# Nanobody mutations against an IraD/Gp25-like protein

The target is an IraD/Gp25-like domain-containing protein from Novispirillaceae.

Target sequence: MAGMDASTGLLLGGVAHIRQSVTDILMTPLGSLLWRPDYGSLIPGALDRPMTPDFVSWVAHEAAIRLRRWEDRWTLRRSVPLVSRQGQLVLTLEGTLTDTGQLYVFDVQVKA

Starting nanobody, numbered sequentially along its chain: EVQLVESGGGLVQAGGSLRLSCVASGIDISNNGLAWYRQPPGNERDWVATIVDDFTVYADSVKGRFTVSRDNAKNTLYLQMNSLEPEDTATYYCWDYDNDIWGQGTLVTVSS

This is the structural model for those sequences.
């Protein structure tokens, strides 16, 4: 079953695949895939660091670099890191679909 | 051969400004993820600022004082540093994420 309700020209499954890819890139430890040691990010290995403003901004930096390399269907335009009272870190990633320029926003929880 | 060469460092009084340059050869920086890092004396290299396409992000300690930019015609990455503080004293390096190439660094010393 496929629904075509996106304003982007992608099937609903296509946007879900981009969301899944963005999450996989950020949450796969760099070097953990033997056949693609450059896939992933440094974020999972850095989660024991103090939640300082510099660290939070660095997570946005790391996300931008890794997503540029591995996800070409959607281009990051803005990142808003949010830290909860419980110490959770969520990135709100605003970007545009490469084919259409339409805005899609993904929330990725990088620290529980 | 890809090379990154930093320049523009020097001695400046607190409150002053400097503009650092990183000239790239062998690559077109308009397509690469690029960043500035700095290494304070006796410390590890810390992230400062990143530019990927039109996305920019800064370490919180430099936000509002430093601006990263690039000039595609000169194949050059810049870091404009305003309102300098003694804590900004470091060797500043540019980094090309896509090619994993570092410059040799340029020393910035901020005196009180």
């Amino acid at each position: 079953m496929a629904g075509m309700d996106a304003s982007t020209g992608l099937l609903l499954g296509g946007v879900a695949h981009i969301r899944q890819s963005v999450t996989d890139i950020l949450m796969t430890p760099l070097g953990s895939l033997l056949w693609r040691p450059d896939y992933g990010s440094l974020i999972p290995g850095a989660l024991d660091r103090p939640m300082t403003p510099d660290f939070v901004s660095w997570v946005a930096h790391e996300a931008a670099i890794r997503l540029r390399r591995w996800e070409d269907r959607w281009t990051l335009r803005r990142s808003v890191p949010l830290v909860s009272r419980q110490g959770q870190l969520v990135l709100t990633l605003e970007g545009t679909l490469t084919d259409t320029g339409q805005l899609y926003v993904f929330d990725v929880q990088v620290k529980a | 051969e890809v090379q990154l060469v930093e320049s523009g460092g020097g001695l400046v009084q607190a409150g002053g400004s400097l503009r650092l340059s990183c000239v790239a050869s062998g690559i077109d920086i308009s397509n690469n993820g690029l960043a500035w890092y700095r290494q304070p004396p006796g410390n590890e290299r810390d992230w400062v600022a990143t530019i990927v396409d039109d996305f920019t992000v800064y370490a919180d300690s430099v936000k509002g004082r430093f601006t990263v930019s690039r000039d595609n015609a000169k194949n050059t990455l810049y870091l404009q540093m305003n309102s300098l503080e003694p804590e900004d004293t470091a060797t500043y390096y540019c980094w090309d994420y896509d090619n994993d190439i570092w410059g040799q660094g340029t020393l910035v010393t901020v005196s009180s």

Every structure and binding outcome here is predicted by computation, not measured.

## CDR2 and CDR3 beside the target's arginines

Would swapping the starting design for the Asp53Gln mutant improve predicted binding? No, it is a large setback. In the parent, meaning the best design so far, CDR2's Asp53 only grazes target Arg68 and Thr75. The mutant cannot be placed reliably, so the negative charge may matter near that arginine even without close contact.

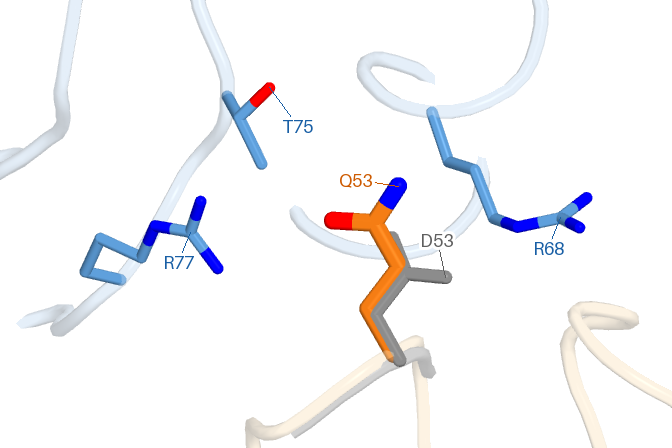
Asp53Gln near target Arg68, Thr75 and Arg77, with the old side chain gray, the new one orange and target residues blue. The close-ups each come from a single predicted structure, whose polar contacts are dashed; only those that persist from model to model count as bonds in the text.

Does Phe55Tyr help or harm modelled binding? Neither, really, and the parent stays. Phe55 in CDR2 rests against target Ala64, Leu76, Arg78 and Ser79. Tyrosine keeps the aromatic ring and most of that packing, trading target Leu76 for Arg77.

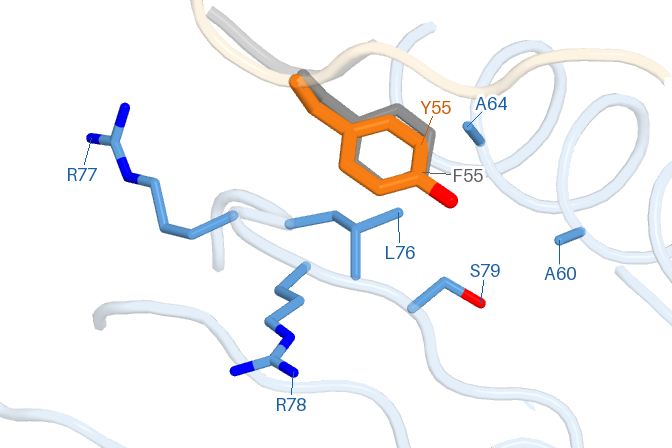
Phe55Tyr beside target Ala64, Leu76, Arg77, Arg78 and Ser79.

Briefly, what does Asp98Asn do to predicted binding? It impairs it severely. Asp98 in CDR3 lies against target Arg68 and forms a salt bridge with it. Asparagine has nearly the same shape but no charge, and the mutant finds no convincing pose, which suggests that this parent depends on the charge.

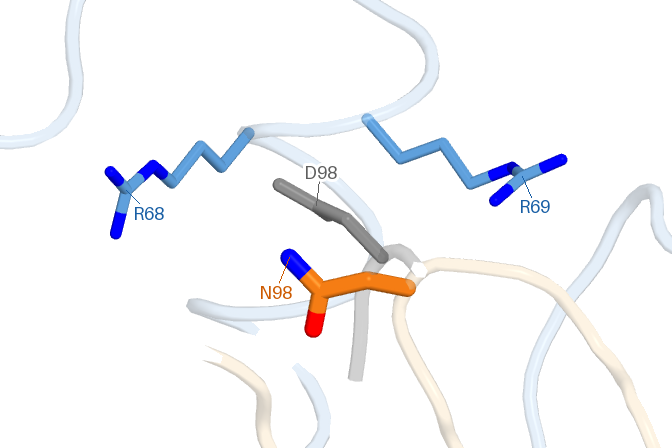
Asp98Asn beside target Arg68 and Arg69.

Could Val52Trp cost the binder some of its grip? Yes, the predicted grip loosens greatly. Val52 in CDR2 sits against target Arg68, whereas the mutant's placement is uncertain. The much larger indole ring probably lacks room there.

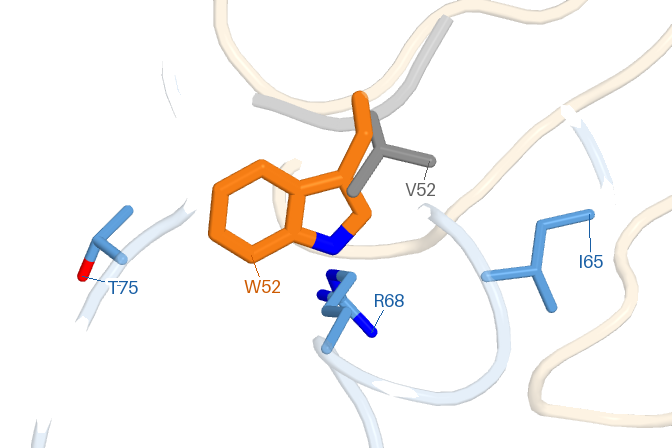
Val52Trp near target Ile65, Arg68 and Thr75.

Is Tyr97Glu a gain, a loss or a wash? It is a large predicted gain, and this mutant becomes the parent. Tyr97 in CDR3 lies against target Ile65, Arg66 and Arg69, with a hydrogen bond to Arg66. Glutamate keeps the Ile65 contact and forms salt bridges with both arginines, so an acid seems to suit this basic patch better than a ring. Binder Val52 also gains packing against target Ala64, as does binder Val57 against target Ala60.

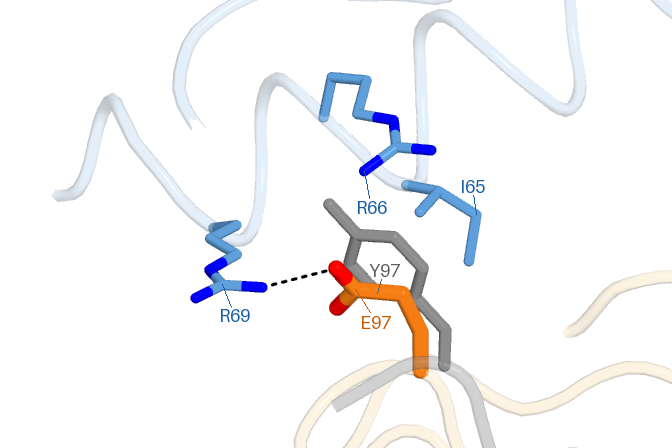
Tyr97Glu beside target Ile65, Arg66 and Arg69.

Which word fits the Glu97Arg mutant's expected binding, stronger or weaker? Weaker, by far. The acid that bridges target Arg66 and Arg69 gives way to a positive side chain, and no dependable pose emerges. Repulsion between like charges is the likely cause, and Glu97 stays.

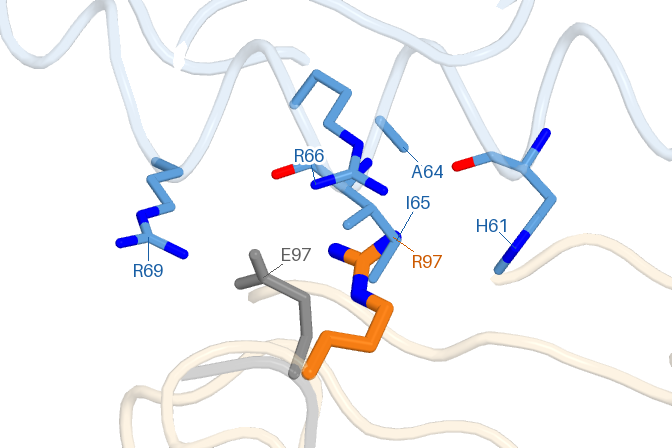
Glu97Arg near target Ile65, Arg66 and Arg69.

## CDR1 and its neighboring loops along the target helix

Would replacing the parent with the Asn31Gln mutant improve predicted binding? No, it is a lateral change and is not kept. Residue 31 in CDR1 has a backbone hydrogen bond with target Arg68 in both designs, and the longer amide adds no contact.

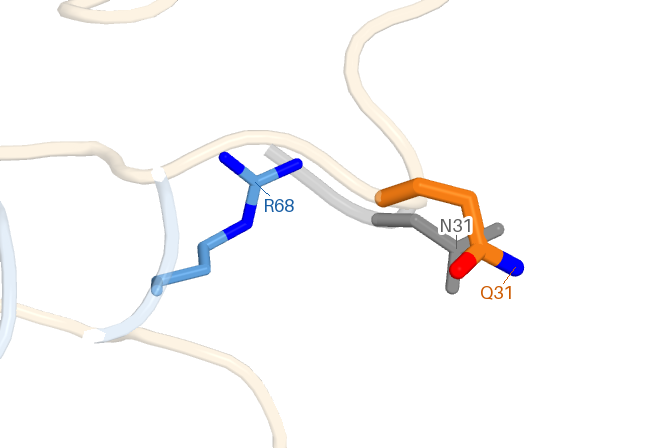
Asn31Gln beside target Arg68.

Do Ala35Lys and Glu97Gly together help or harm? They harm predicted binding badly, leaving no trustworthy pose. Binder Ala35 only brushes target His61, so a long, charged lysine may fit poorly. Glycine at 97 cannot make the salt bridges to target Arg66 and Arg69. Either mutation, or both, could be responsible.

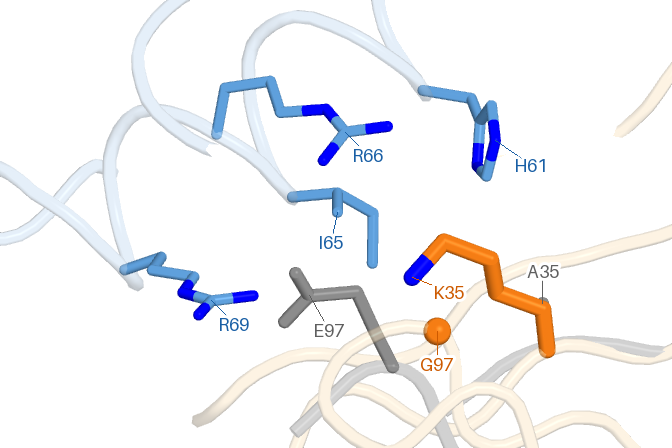
Ala35Lys and Glu97Gly with target His61, Ile65, Arg66 and Arg69.

In short, how does Asn31His affect computed binding? It impairs it greatly. The backbone hydrogen bond with target Arg68 survives, but others disappear, between binder Tyr58 and target Ser57 and between binder Ser61 and target Asp54. The binder may shift as a whole, though the local contacts do not explain why.

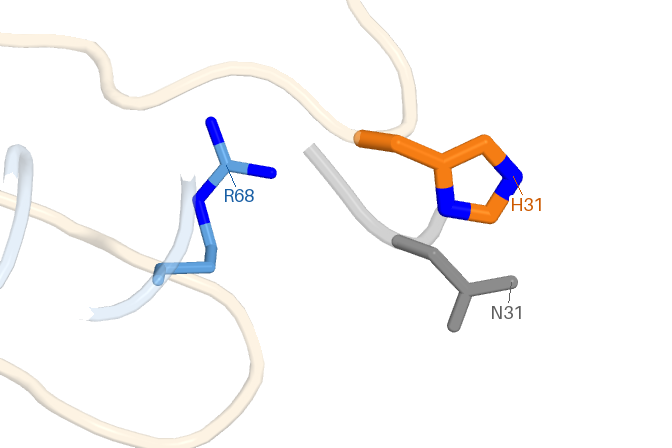
Asn31His beside target Arg68.

Could Asn32Val with Gly33Ser cost the binder some grip? Yes, the modelled grip loosens sharply, and the pose becomes unreliable. In the parent, Asn32 skims target Arg68, and Gly33 skims target Ile65 and Arg68. Such light contacts say little about the loss, which might reflect an altered CDR1 shape.

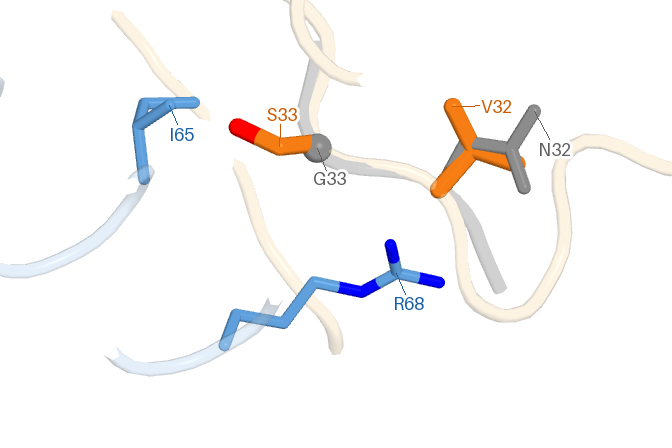
Asn32Val and Gly33Ser near target Ile65 and Arg68.

Is Phe55Asp with Asp98Tyr a gain, a loss or a wash? It is a large predicted loss, with no settled pose. The binder gives up both the ring that lies against target Ala64, Leu76, Arg78 and Ser79 and the acid that pairs with target Arg68. The two effects cannot be separated here.

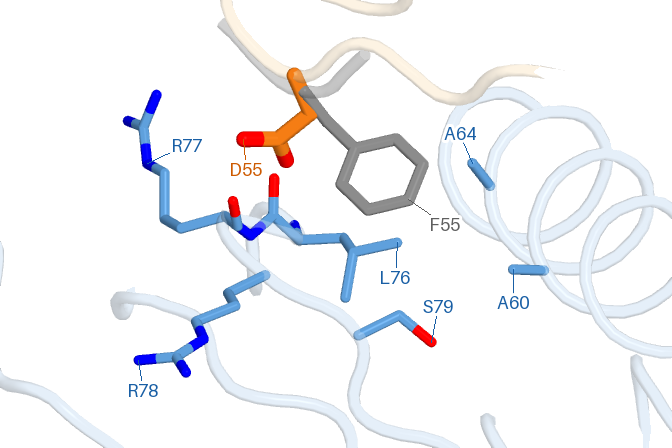
Phe55Asp beside target Ala64, Leu76, Arg78 and Ser79.

Is predicted binding stronger or weaker with Asn32Ser and Gly33Ser? Stronger, and both mutations enter the parent. Binder Ser32 loses asparagine's faint contact with target Arg68, while Ser33, like glycine before it, only grazes target Ile65 and Arg68. The salt bridge to Arg68 passes from binder Asp98 to Asp53, suggesting a local rearrangement. This mutant differs from the Asn32Val and Gly33Ser pair only at position 32, so serine is much preferred to valine there when Ser33 is present.

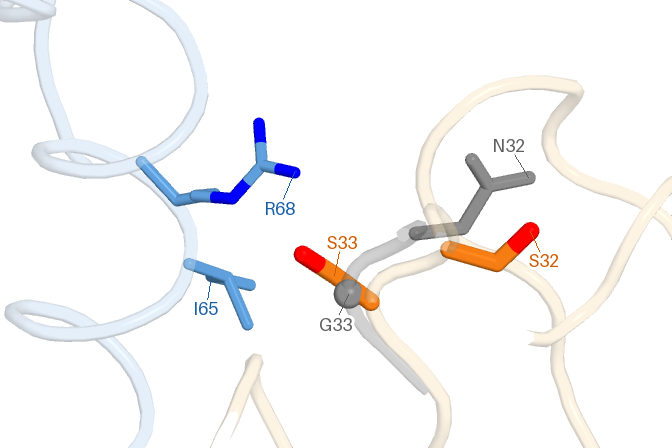
Asn32Ser and Gly33Ser near target Ile65 and Arg68.

Would trading the parent for a mutant with Ser33Tyr and Tyr58Phe improve modelled binding? No, it is a major setback, and the binder's position becomes uncertain. Tyrosine may crowd target Ile65 and Arg68, which serine only just reaches. Binder Tyr58 has a backbone hydrogen bond with target Ser57 that phenylalanine could in principle keep, but neither mutation is tested alone.

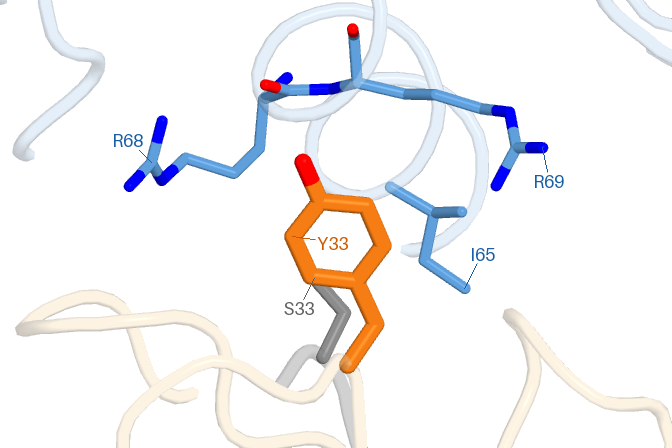
Ser33Tyr near target Ile65, Arg68 and Arg69.

## Contacts across the target's strand and helix

Does Phe55Tyr help or harm in the current parent? It harms predicted binding greatly. Binder Phe55 still nestles against target Ala64, Leu76, Arg78 and Ser79, yet tyrosine now yields no credible pose. The contacts do not explain the difference, but a mutation tolerated in the starting design need not be tolerated once binder positions 32, 33 and 97 have changed.

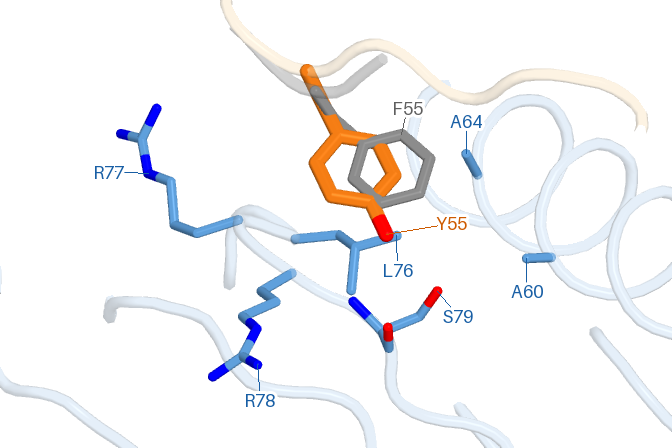
Phe55Tyr beside target Ala64, Leu76, Arg78 and Ser79.

Briefly, what do Asn31Leu and Glu97Pro do to expected binding? They impair it severely. Binder Leu31 keeps the backbone hydrogen bond with target Arg68, and Pro97 still meets target Ile65, but the salt bridges to Arg66 and Arg69 vanish. Binder Val57, Tyr58 and Asp60 also lose contacts with target Ala60, Ser57 and Asp54, respectively. The missing charge is a plausible cause, though proline's rigidity or the leucine may contribute.

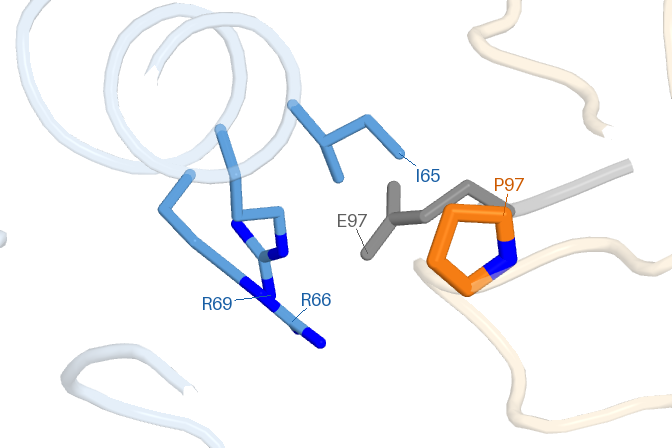
Glu97Pro beside target Ile65, Arg66 and Arg69.

Could Phe55Trp weaken the binder's hold? Yes, the predicted hold is far looser, with no reliable placement. The site formed by target Ala64, Leu76, Arg78 and Ser79 accommodates phenylalanine, but in this parent it appears to have little room for a larger aromatic side chain.

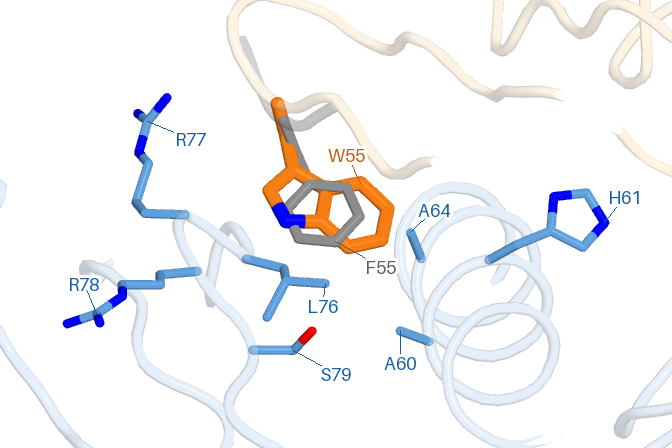
Phe55Trp beside target Ala64, Leu76, Arg78 and Ser79.

## The helical face from target Ser57 to Arg69

Is Tyr58Glu a gain, a loss or a wash? It is a predicted gain, and the mutant becomes the parent. In CDR2, the backbone hydrogen bond with target Ser57 fades to a glancing contact, and binder Trp95 loses its packing against target Ile65. These changes do not explain the improvement. Added negative charge may suit an arginine-rich surface, but Glu58 forms no salt bridge with it.

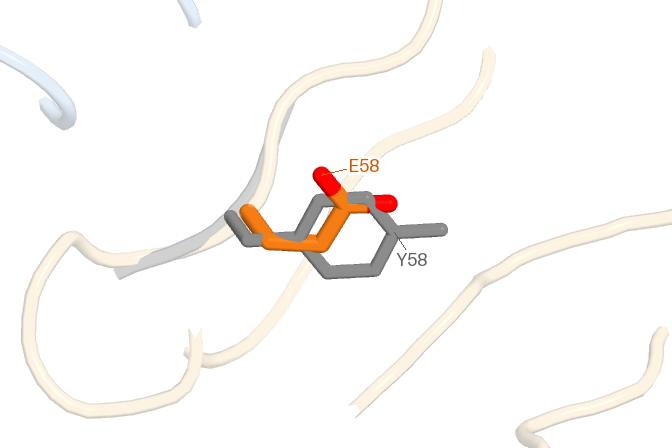
Tyr58Glu on the binder, seen close up.

Is computed binding stronger or weaker with Ser33Asp and Asp98Arg? Weaker, so the parent stays. Binder Asp33 sits more firmly against target Arg68 than serine does. However, binder position 98 goes from brushing target Arg69 to holding a positive charge near Arg68, and binder Asn31 loses its backbone hydrogen bond with Arg68. Repulsion may outweigh the added packing, although the mutations are not tested separately.

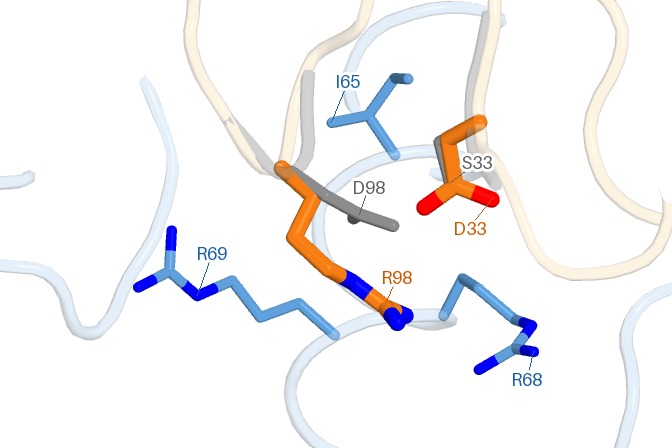
Ser33Asp and Asp98Arg near target Ile65, Arg68 and Arg69.

Would adopting Thr50Ile with Glu58Gln improve predicted binding? No, it is a large setback that leaves the pose in doubt. Binder Thr50 lies against target His61 and Ile65 and hydrogen-bonds to His61, which isoleucine's side chain cannot do. Glutamine removes the charge from binder position 58, near target Ser57. Either loss could matter.

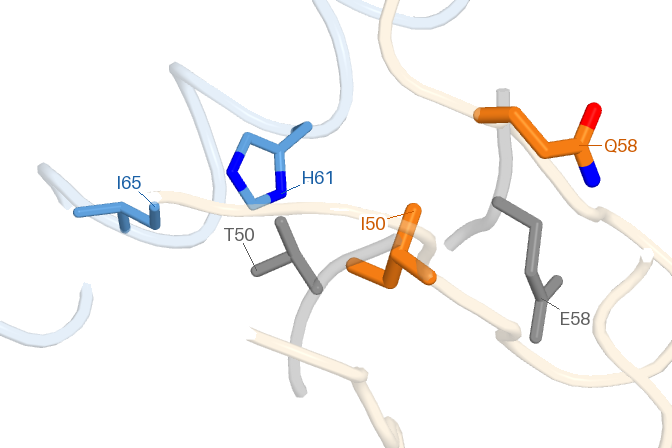
Thr50Ile and Glu58Gln with target His61 and Ile65.

## The whole interface

The best design overall carries Asn32Ser, Gly33Ser, Tyr58Glu and Tyr97Glu. It is predicted to bind far better than the start, and its interface is modelled with confidence.

Final sequence: EVQLVESGGGLVQAGGSLRLSCVASGIDISNSSLAWYRQPPGNERDWVATIVDDFTVEADSVKGRFTVSRDNAKNTLYLQMNSLEPEDTATYYCWDEDNDIWGQGTLVTVSS

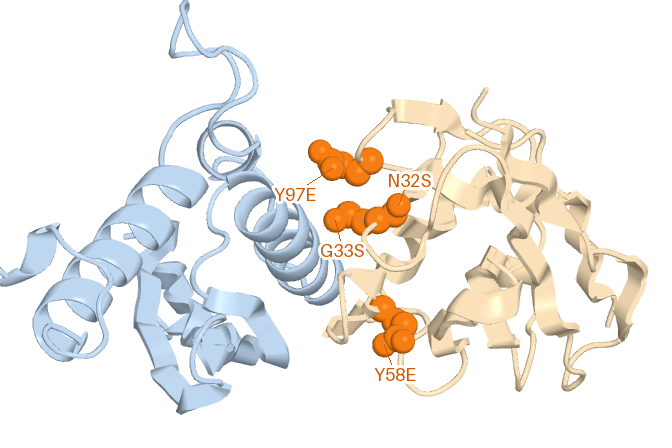
The final complex, with the target pale blue, the binder pale orange and side chains that differ from the start as orange spheres.

The predictions favor acidic binder residues facing the target's arginines. The clearest case is Glu97, which bridges target Arg66 and Arg69. Binder Asp53 pairs with target Arg68, a role Asp98 plays in earlier parents, and binder Asp54 pairs with target Arg77. Glutamate is also favored at binder position 58, for less evident reasons.

For packing, they favor keeping binder Phe55 against target Ala64, Leu76, Arg78 and Ser79, and compact Val52 against target Ala64, Ile65 and Arg68. Small, polar serines suit binder positions 32 and 33, while position 31 accepts either amide where tested. Binder Thr50 supplies a hydrogen bond to target His61, though its importance is not isolated. Binder Trp47, Val57, Asp60 and Ser61 cover the target helix from Pro53 to His61, and alternatives to them are untested.

The predictions argue against removing or reversing the charge at binder position 97, neutralizing the aspartates near target Arg68, enlarging binder residues 52 or 55, and placing histidine at 31 or valine at 32. Paired mutations also cast doubt on tyrosine at 33 and on positive residues at 35 and 98.